Scientist: The target is adenosylcobinamide kinase from Eubacteriales.

Target sequence: MKLIIGGSYQGKKEAAGRLFGLCASDFTDGRTCAYDEIFTCRAIADFHEFIRRFMQEPEQMDASGVNAEPRQPENPEVDAEPDAPAYSRLNRLPQELAEKNPQICIVSNEIGYGVVPVDAQERAWRELTGRICCRIAADSDTVVRVAAGIPVVIKGNV

Starting minibinder: QSIIEDHIIRLTNLIEITLRRLEEAMEEKDPEERMRRIIRTIRSFIRQFKKILRNMERDLKNQ

This is the structural model for those sequences.
Amino acid sequence: MKLIIGGSYQGKKEAAGRLFGLCASDFTDGRTCAYDEIFTCRAIADFHEFIRRFMQEPEQMDASGVNAEPRQPENPEVDAEPDAPAYSRLNRLPQELAEKNPQICIVSNEIGYGVVPVDAQERAWRELTGRICCRIAADSDTVVRVAAGIPVVIKGNV
Amino acid sequence: QSIIEDHIIRLTNLIEITLRRLEEAMEEKDPEERMRRIIRTIRSFIRQFKKILRNMERDLKNQ
């Protein structure tokens, strides 16, 4: 996998395109794509927004007929998965990507700089995005940070 | 070389995902909702397949 990170408007997609031979049409839009498209695309842009959207897709767990427990605090120490059932699909995503689409190029904003949001959903999103991107980076051959259009290789070679 | 293998992997994944979704749609007991699920699945397949095919054609032309 390839992971490209940086701030908004830093030219991440353009840098990824130059580094990995991708054109603009190779980038699936993380803001609008279906969940399953991440397993079939060459590249995804706005991966942080993809995570945001699909934090809500399991939506209340009970809405889709998922075999989730209703409110599972009463399995207290058995194994209160830190990965609440609402995020279980997204927490498996780094492993599934490594297995099913190992050559994907993932472009994401770096999340977690600045003031901690007061909204609990925004905090959950920032935390989940950070954890998922760290796990993707660990399984990636290449990690690049882009600042002002300049790529800095953090891991691997380009 | 490895580019061709990557395209085949992505196409295989799309086929497997599509088949699983069609099987799930057939479990829907309401005939109208079943048909709507099938149509959505087919439309998603066509969109993704067109993208994979375009990428394969572009890579072939550039090689």

Colleague: All structures and outcomes here are a model's predictions, plausible but unconfirmed by measurement.

Scientist: Is R58F in the binder good or bad for binding?

Colleague: Bad, the model predicts. R58, on the binder's second helix, rests against target C23, hydrogen-bonds to S25 and forms a salt bridge with D26. Phenylalanine can make neither polar contact, which may be why this design has no reliable placement. The starting design remains our baseline.

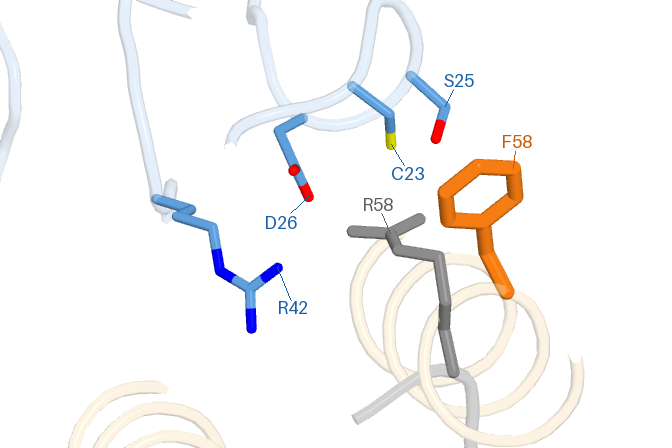
R58F near target C23, S25, D26 and R42, with the old side chain gray, the new one orange and target residues blue. In every panel, a dashed line is a polar contact in that particular model; the description keeps to bonds found in a majority of the models.

Scientist: Would the binder bind better or worse after K51I and D59T?

Colleague: Worse, by prediction, so the baseline stays. Binder K51 lies against target D26 and hydrogen-bonds to T28, while binder D59 pairs with target R42. Both charges disappear, but the new pose is uncertain and either mutation could be responsible.

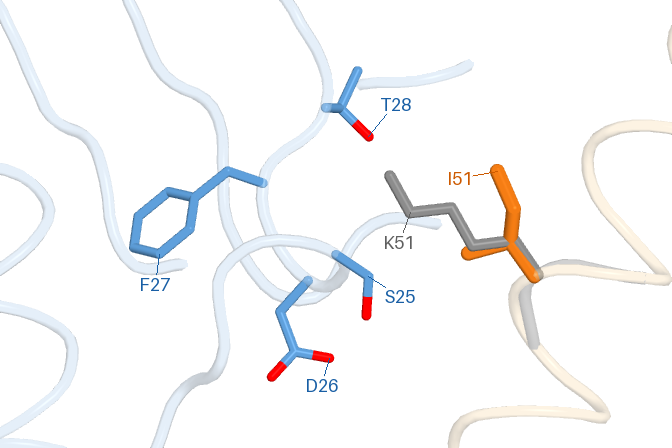
K51I overlaid on the earlier pose, near target S25, D26, F27 and T28.

Scientist: Do R10D, R21W and I52V cost us any binding?

Colleague: Yes, predicted binding drops, and we keep none. Binder R10 lies along target T40, C41 and R42, hydrogen-bonding to N101 and the C41 backbone, whereas binder R21 and I52 only graze the target. Aspartate probably cannot replace that network, but without a dependable pose or separate mutations, that is an inference.

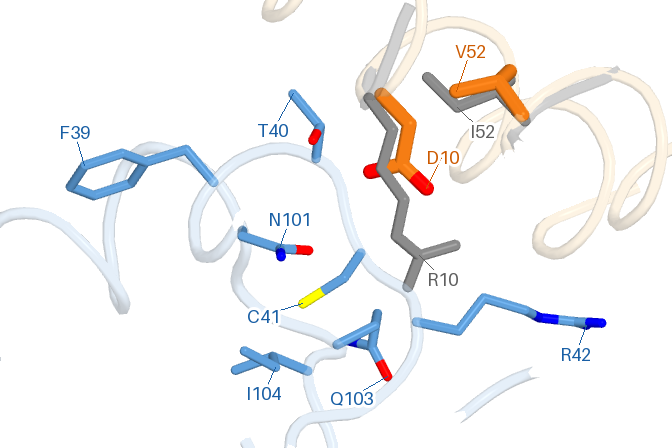
R10D and I52V overlaid on the earlier pose, near target T40, C41, R42 and N101.

Scientist: What happens to affinity when H7D is introduced?

Colleague: Predicted affinity rises. Histidine only brushes target R42, while aspartate forms a salt bridge with it. That charge pairing seems to outweigh a lost hydrogen bond between binder K51 and target T28. H7D joins the baseline.

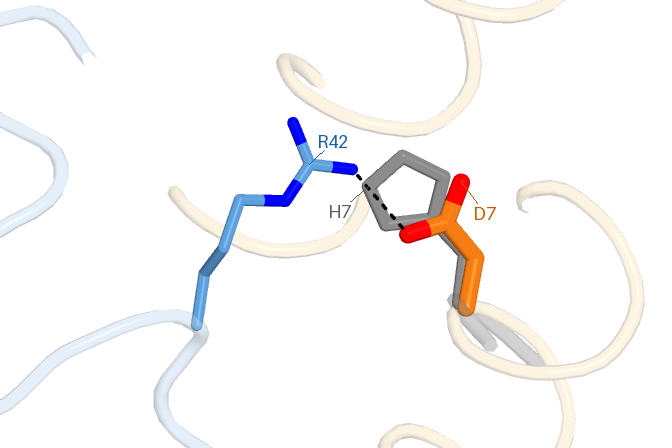
H7D beside target R42.

Scientist: Does Q1H improve binding, or is it a liability?

Colleague: Neither; it is predicted to be about neutral. Glutamine at the binder's tip hardly reaches target P102, and histidine finds no lasting contact. We keep Q1.

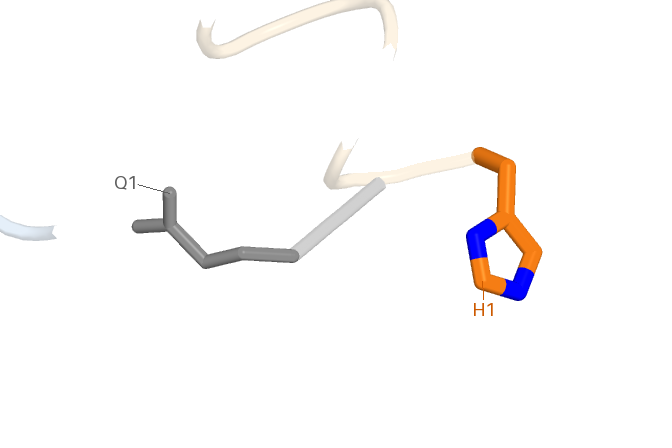
Q1H, with the old binder overlaid on the new pose and no target residue near enough to draw.

Scientist: Are I3E, K51Y and I52S good or bad for binding?

Colleague: Very bad in the model, so the baseline stands. Binder I3 skims target R42, binder K51 skims S25 and T28, and binder I52 skims T40. Such light contacts don't explain so large a loss, and the new design cannot be placed reliably. Replacing two hydrophobic isoleucines might disturb the binder's own packing.

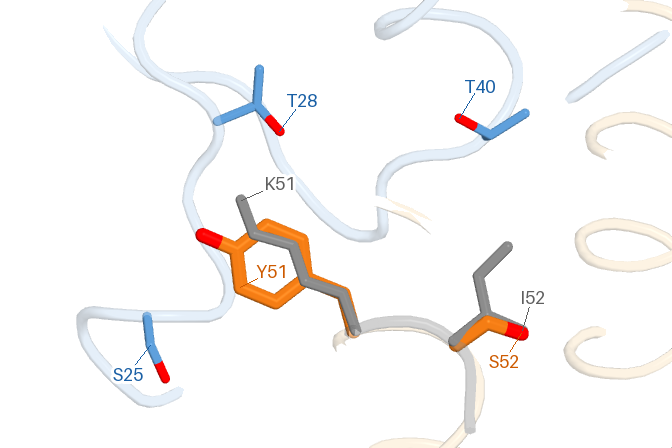
K51Y and I52S near target S25, T28 and T40.

Scientist: Would binding be better or worse after D6T and R10V?

Colleague: Worse is the prediction, so both are dropped. Threonine still rests on target Q103. Valine keeps only the contact with target T40, losing arginine's hydrogen bonds to C41 and N101. Binder N13 also loses its bond to the target's F39 backbone. R10V is the likelier cause, though it isn't isolated.

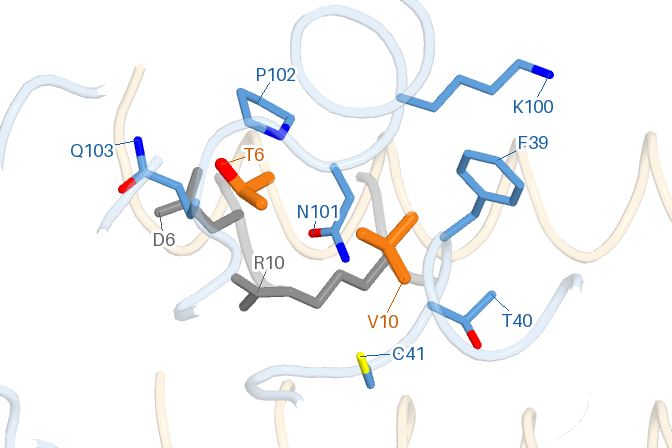
R10V and D6T near target F39, T40, C41, N101 and Q103.

Scientist: Do I17Q and K51H cost us anything?

Colleague: Yes, a great deal of predicted binding, and neither is kept. Binder I17 sits against target D36, while binder K51 is only marginally in contact. Polar glutamine may pack less well than isoleucine, but there is no trustworthy pose to show it.

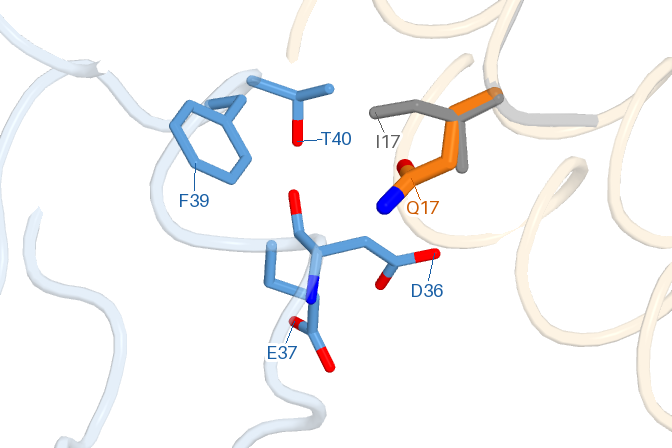
I17Q overlaid on the earlier pose, near target D36, E37, F39 and T40.

Scientist: What happens to affinity with I17L?

Colleague: Computed affinity falls. Leucine keeps the contact with target D36 and adds F39, but binder R20 now sits near target K100, another positive charge. That repulsion or leucine's different branching may offset the added contact. I17 stays.

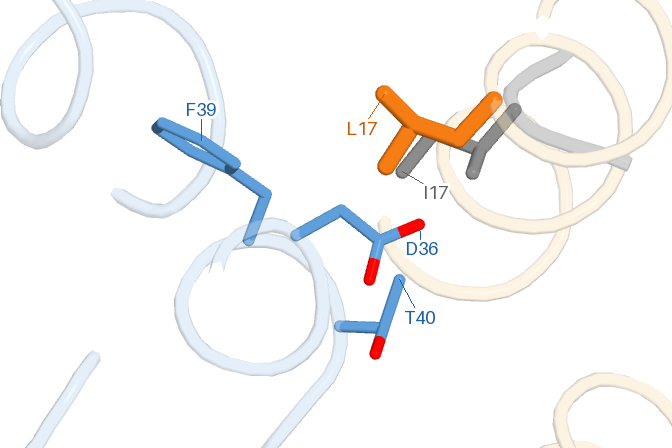
I17L near target D36, F39 and T40.

Scientist: Do I8L, R21K and N55W improve binding, or are they a liability?

Colleague: They improve predicted binding, and all enter the baseline. Binder N55 rests on target R42; tryptophan covers both C41 and R42 and hydrogen-bonds to D26, as suits a broad ring with an NH group. Binder K21 preserves the salt bridge to target D36, and position 8 has no stable target contact either way. N55W plausibly contributes most, but the three come together.

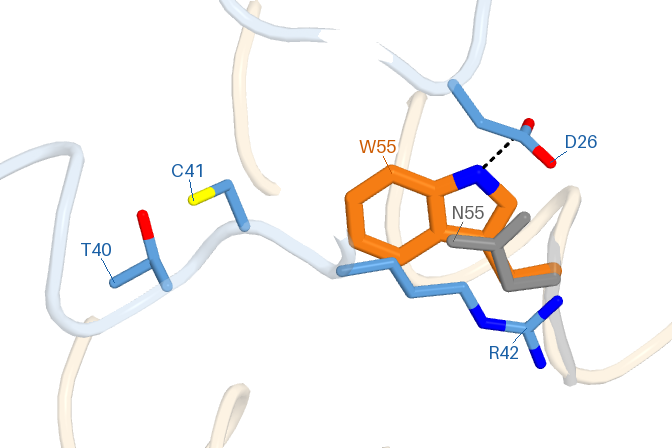
N55W near target D26, T40, C41 and R42.

Scientist: Good or bad for binding: K21R with I52V?

Colleague: Bad, as modelled, so the baseline is unchanged. Binder position 21 still pairs with target D36, and position 52 still grazes T40. Binder R10 stops packing against target C41, but contacts at the mutated sites don't explain the decline.

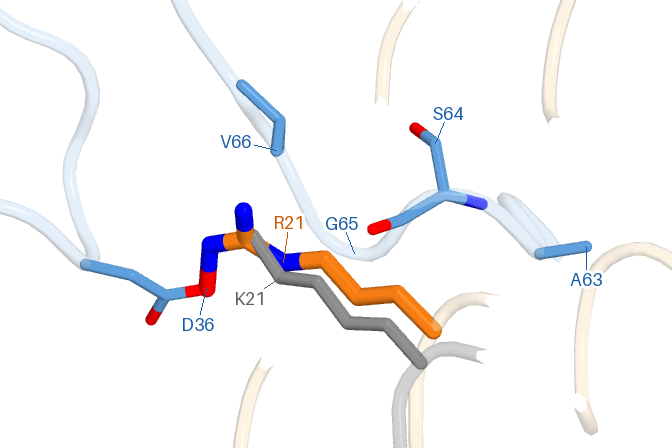
K21R near target D36, S64 and V66.

Scientist: Would the binder bind better or worse after Q48R?

Colleague: Better, the model predicts. Like glutamine, arginine leans on target E37 and hydrogen-bonds to T40. It also reaches target D36, adding a salt bridge and a backbone hydrogen bond, although binder R20 loses its own bridge there. A long, positive side chain seems to suit this acidic patch, and we carry it forward.

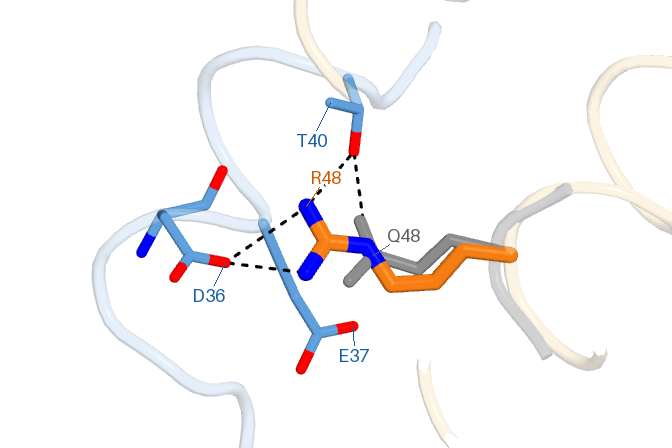
Q48R near target D36, E37 and T40.

Scientist: Is there a cost to R48Y and K51D?

Colleague: Yes, a large predicted loss of binding, so we keep neither. Tyrosine still touches target E37 but gives up the bonds to D36 and T40. Binder D51 puts a negative charge near target E37. Both changes look unfavorable, and contacts gained elsewhere, including binder R20's restored bridge, apparently don't compensate.

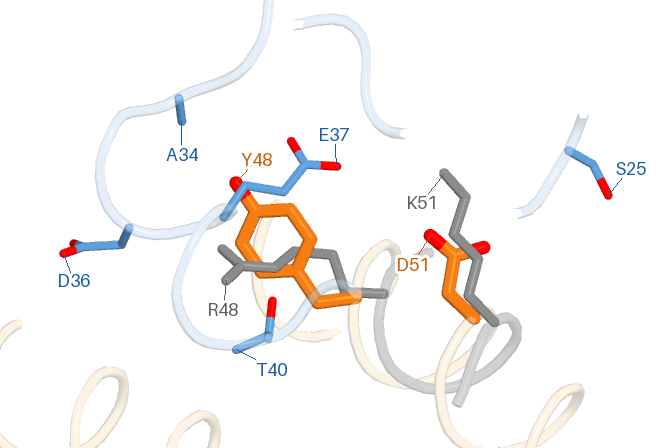
R48Y and K51D near target S25, D36, E37 and T40.

Scientist: What happens to affinity when R10Q and I52T go in?

Colleague: Predicted affinity falls sharply, and the baseline stays. Glutamine retains the hydrogen bonds to target C41 and N101 but loses arginine's packing along T40, C41 and R42. Threonine loses a faint contact with target T40. Those hydrogen bonds may be insufficient alone, or the binder may need isoleucine at 52.

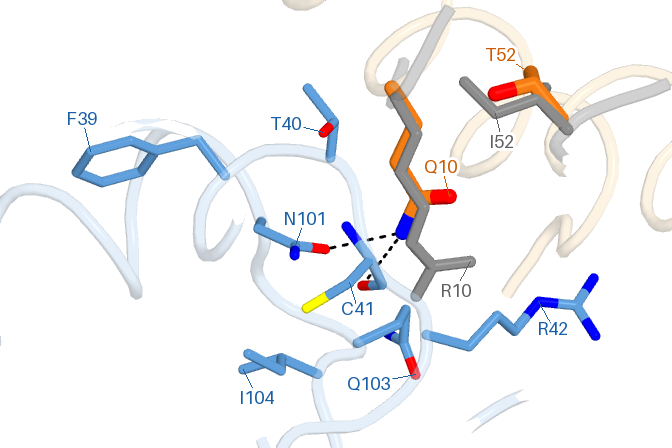
R10Q and I52T near target T40, C41, R42 and N101.

Scientist: Are I3P and I9Q an improvement or a liability?

Colleague: An improvement in computed binding, and both join the baseline. Binder I9 scarcely meets target K100; glutamine settles against it and hydrogen-bonds to the E99 and K100 backbone, which isoleucine's side chain cannot do. Proline gives up a slight contact with target R42. The new bonds could explain the gain, though proline may contribute.

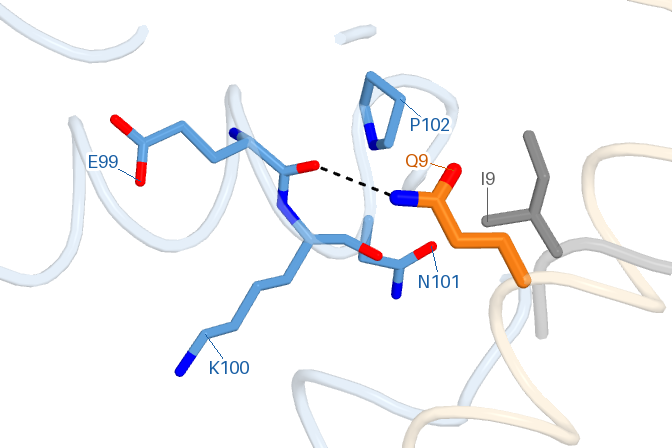
I9Q near target E99, K100, N101 and P102.

Scientist: Are D6A and E57K good or bad for binding?

Colleague: Good, by prediction, and both are kept. Alanine rests on target Q103 as aspartate does, and binder position 57 has no persistent target contact before or after. The contacts don't explain the gain, though a more positive binder may suit this largely acidic site.

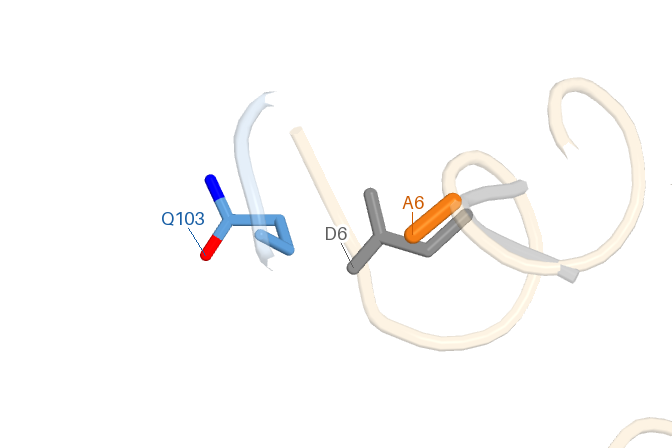
D6A beside target Q103.

Scientist: Which design is best overall?

Colleague: The one carrying I3P, D6A, H7D, I8L, I9Q, R21K, Q48R, N55W and E57K. It is predicted to bind far better than the start, with a confidently modelled interface.

Final sequence: QSPIEADLQRLTNLIEITLRKLEEAMEEKDPEERMRRIIRTIRSFIRRFKKILRWMKRDLKNQ

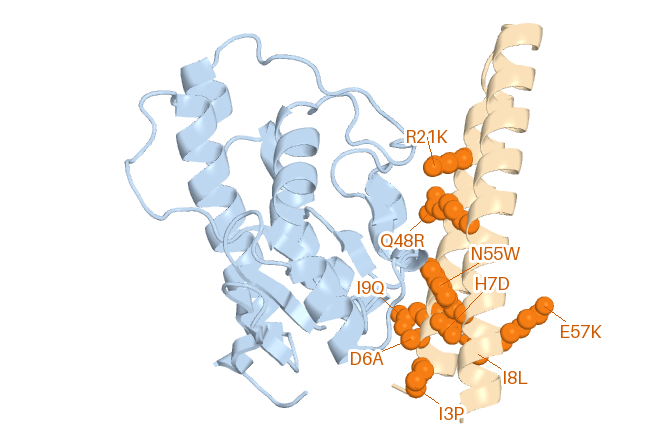
The final complex, with the target pale blue, the binder pale orange and side chains that differ from the start as orange spheres.

Scientist: What does this target want from a binder?

Colleague: The predictions favor matching charges locally. Binder K21 and R48 pair with target D36, binder R47 with E37, and binder R58 with D26. The target's R42 takes acidic partners, binder D7 and D59.

They also favor side chains that both pack and hydrogen-bond: binder R10 and W55 around target C41 and R42, and binder Q9 at target E99 and K100. The binder's N13 amide bonds to target backbone, while its nonpolar A6, L14 and I17 supply packing.

The predictions argue against phenylalanine at binder position 58, leucine at 17, and probably negative charge near target E37. Every design replacing binder R10, K51 or I52 also fares worse, always alongside other mutations, so keeping those three is the cautious choice.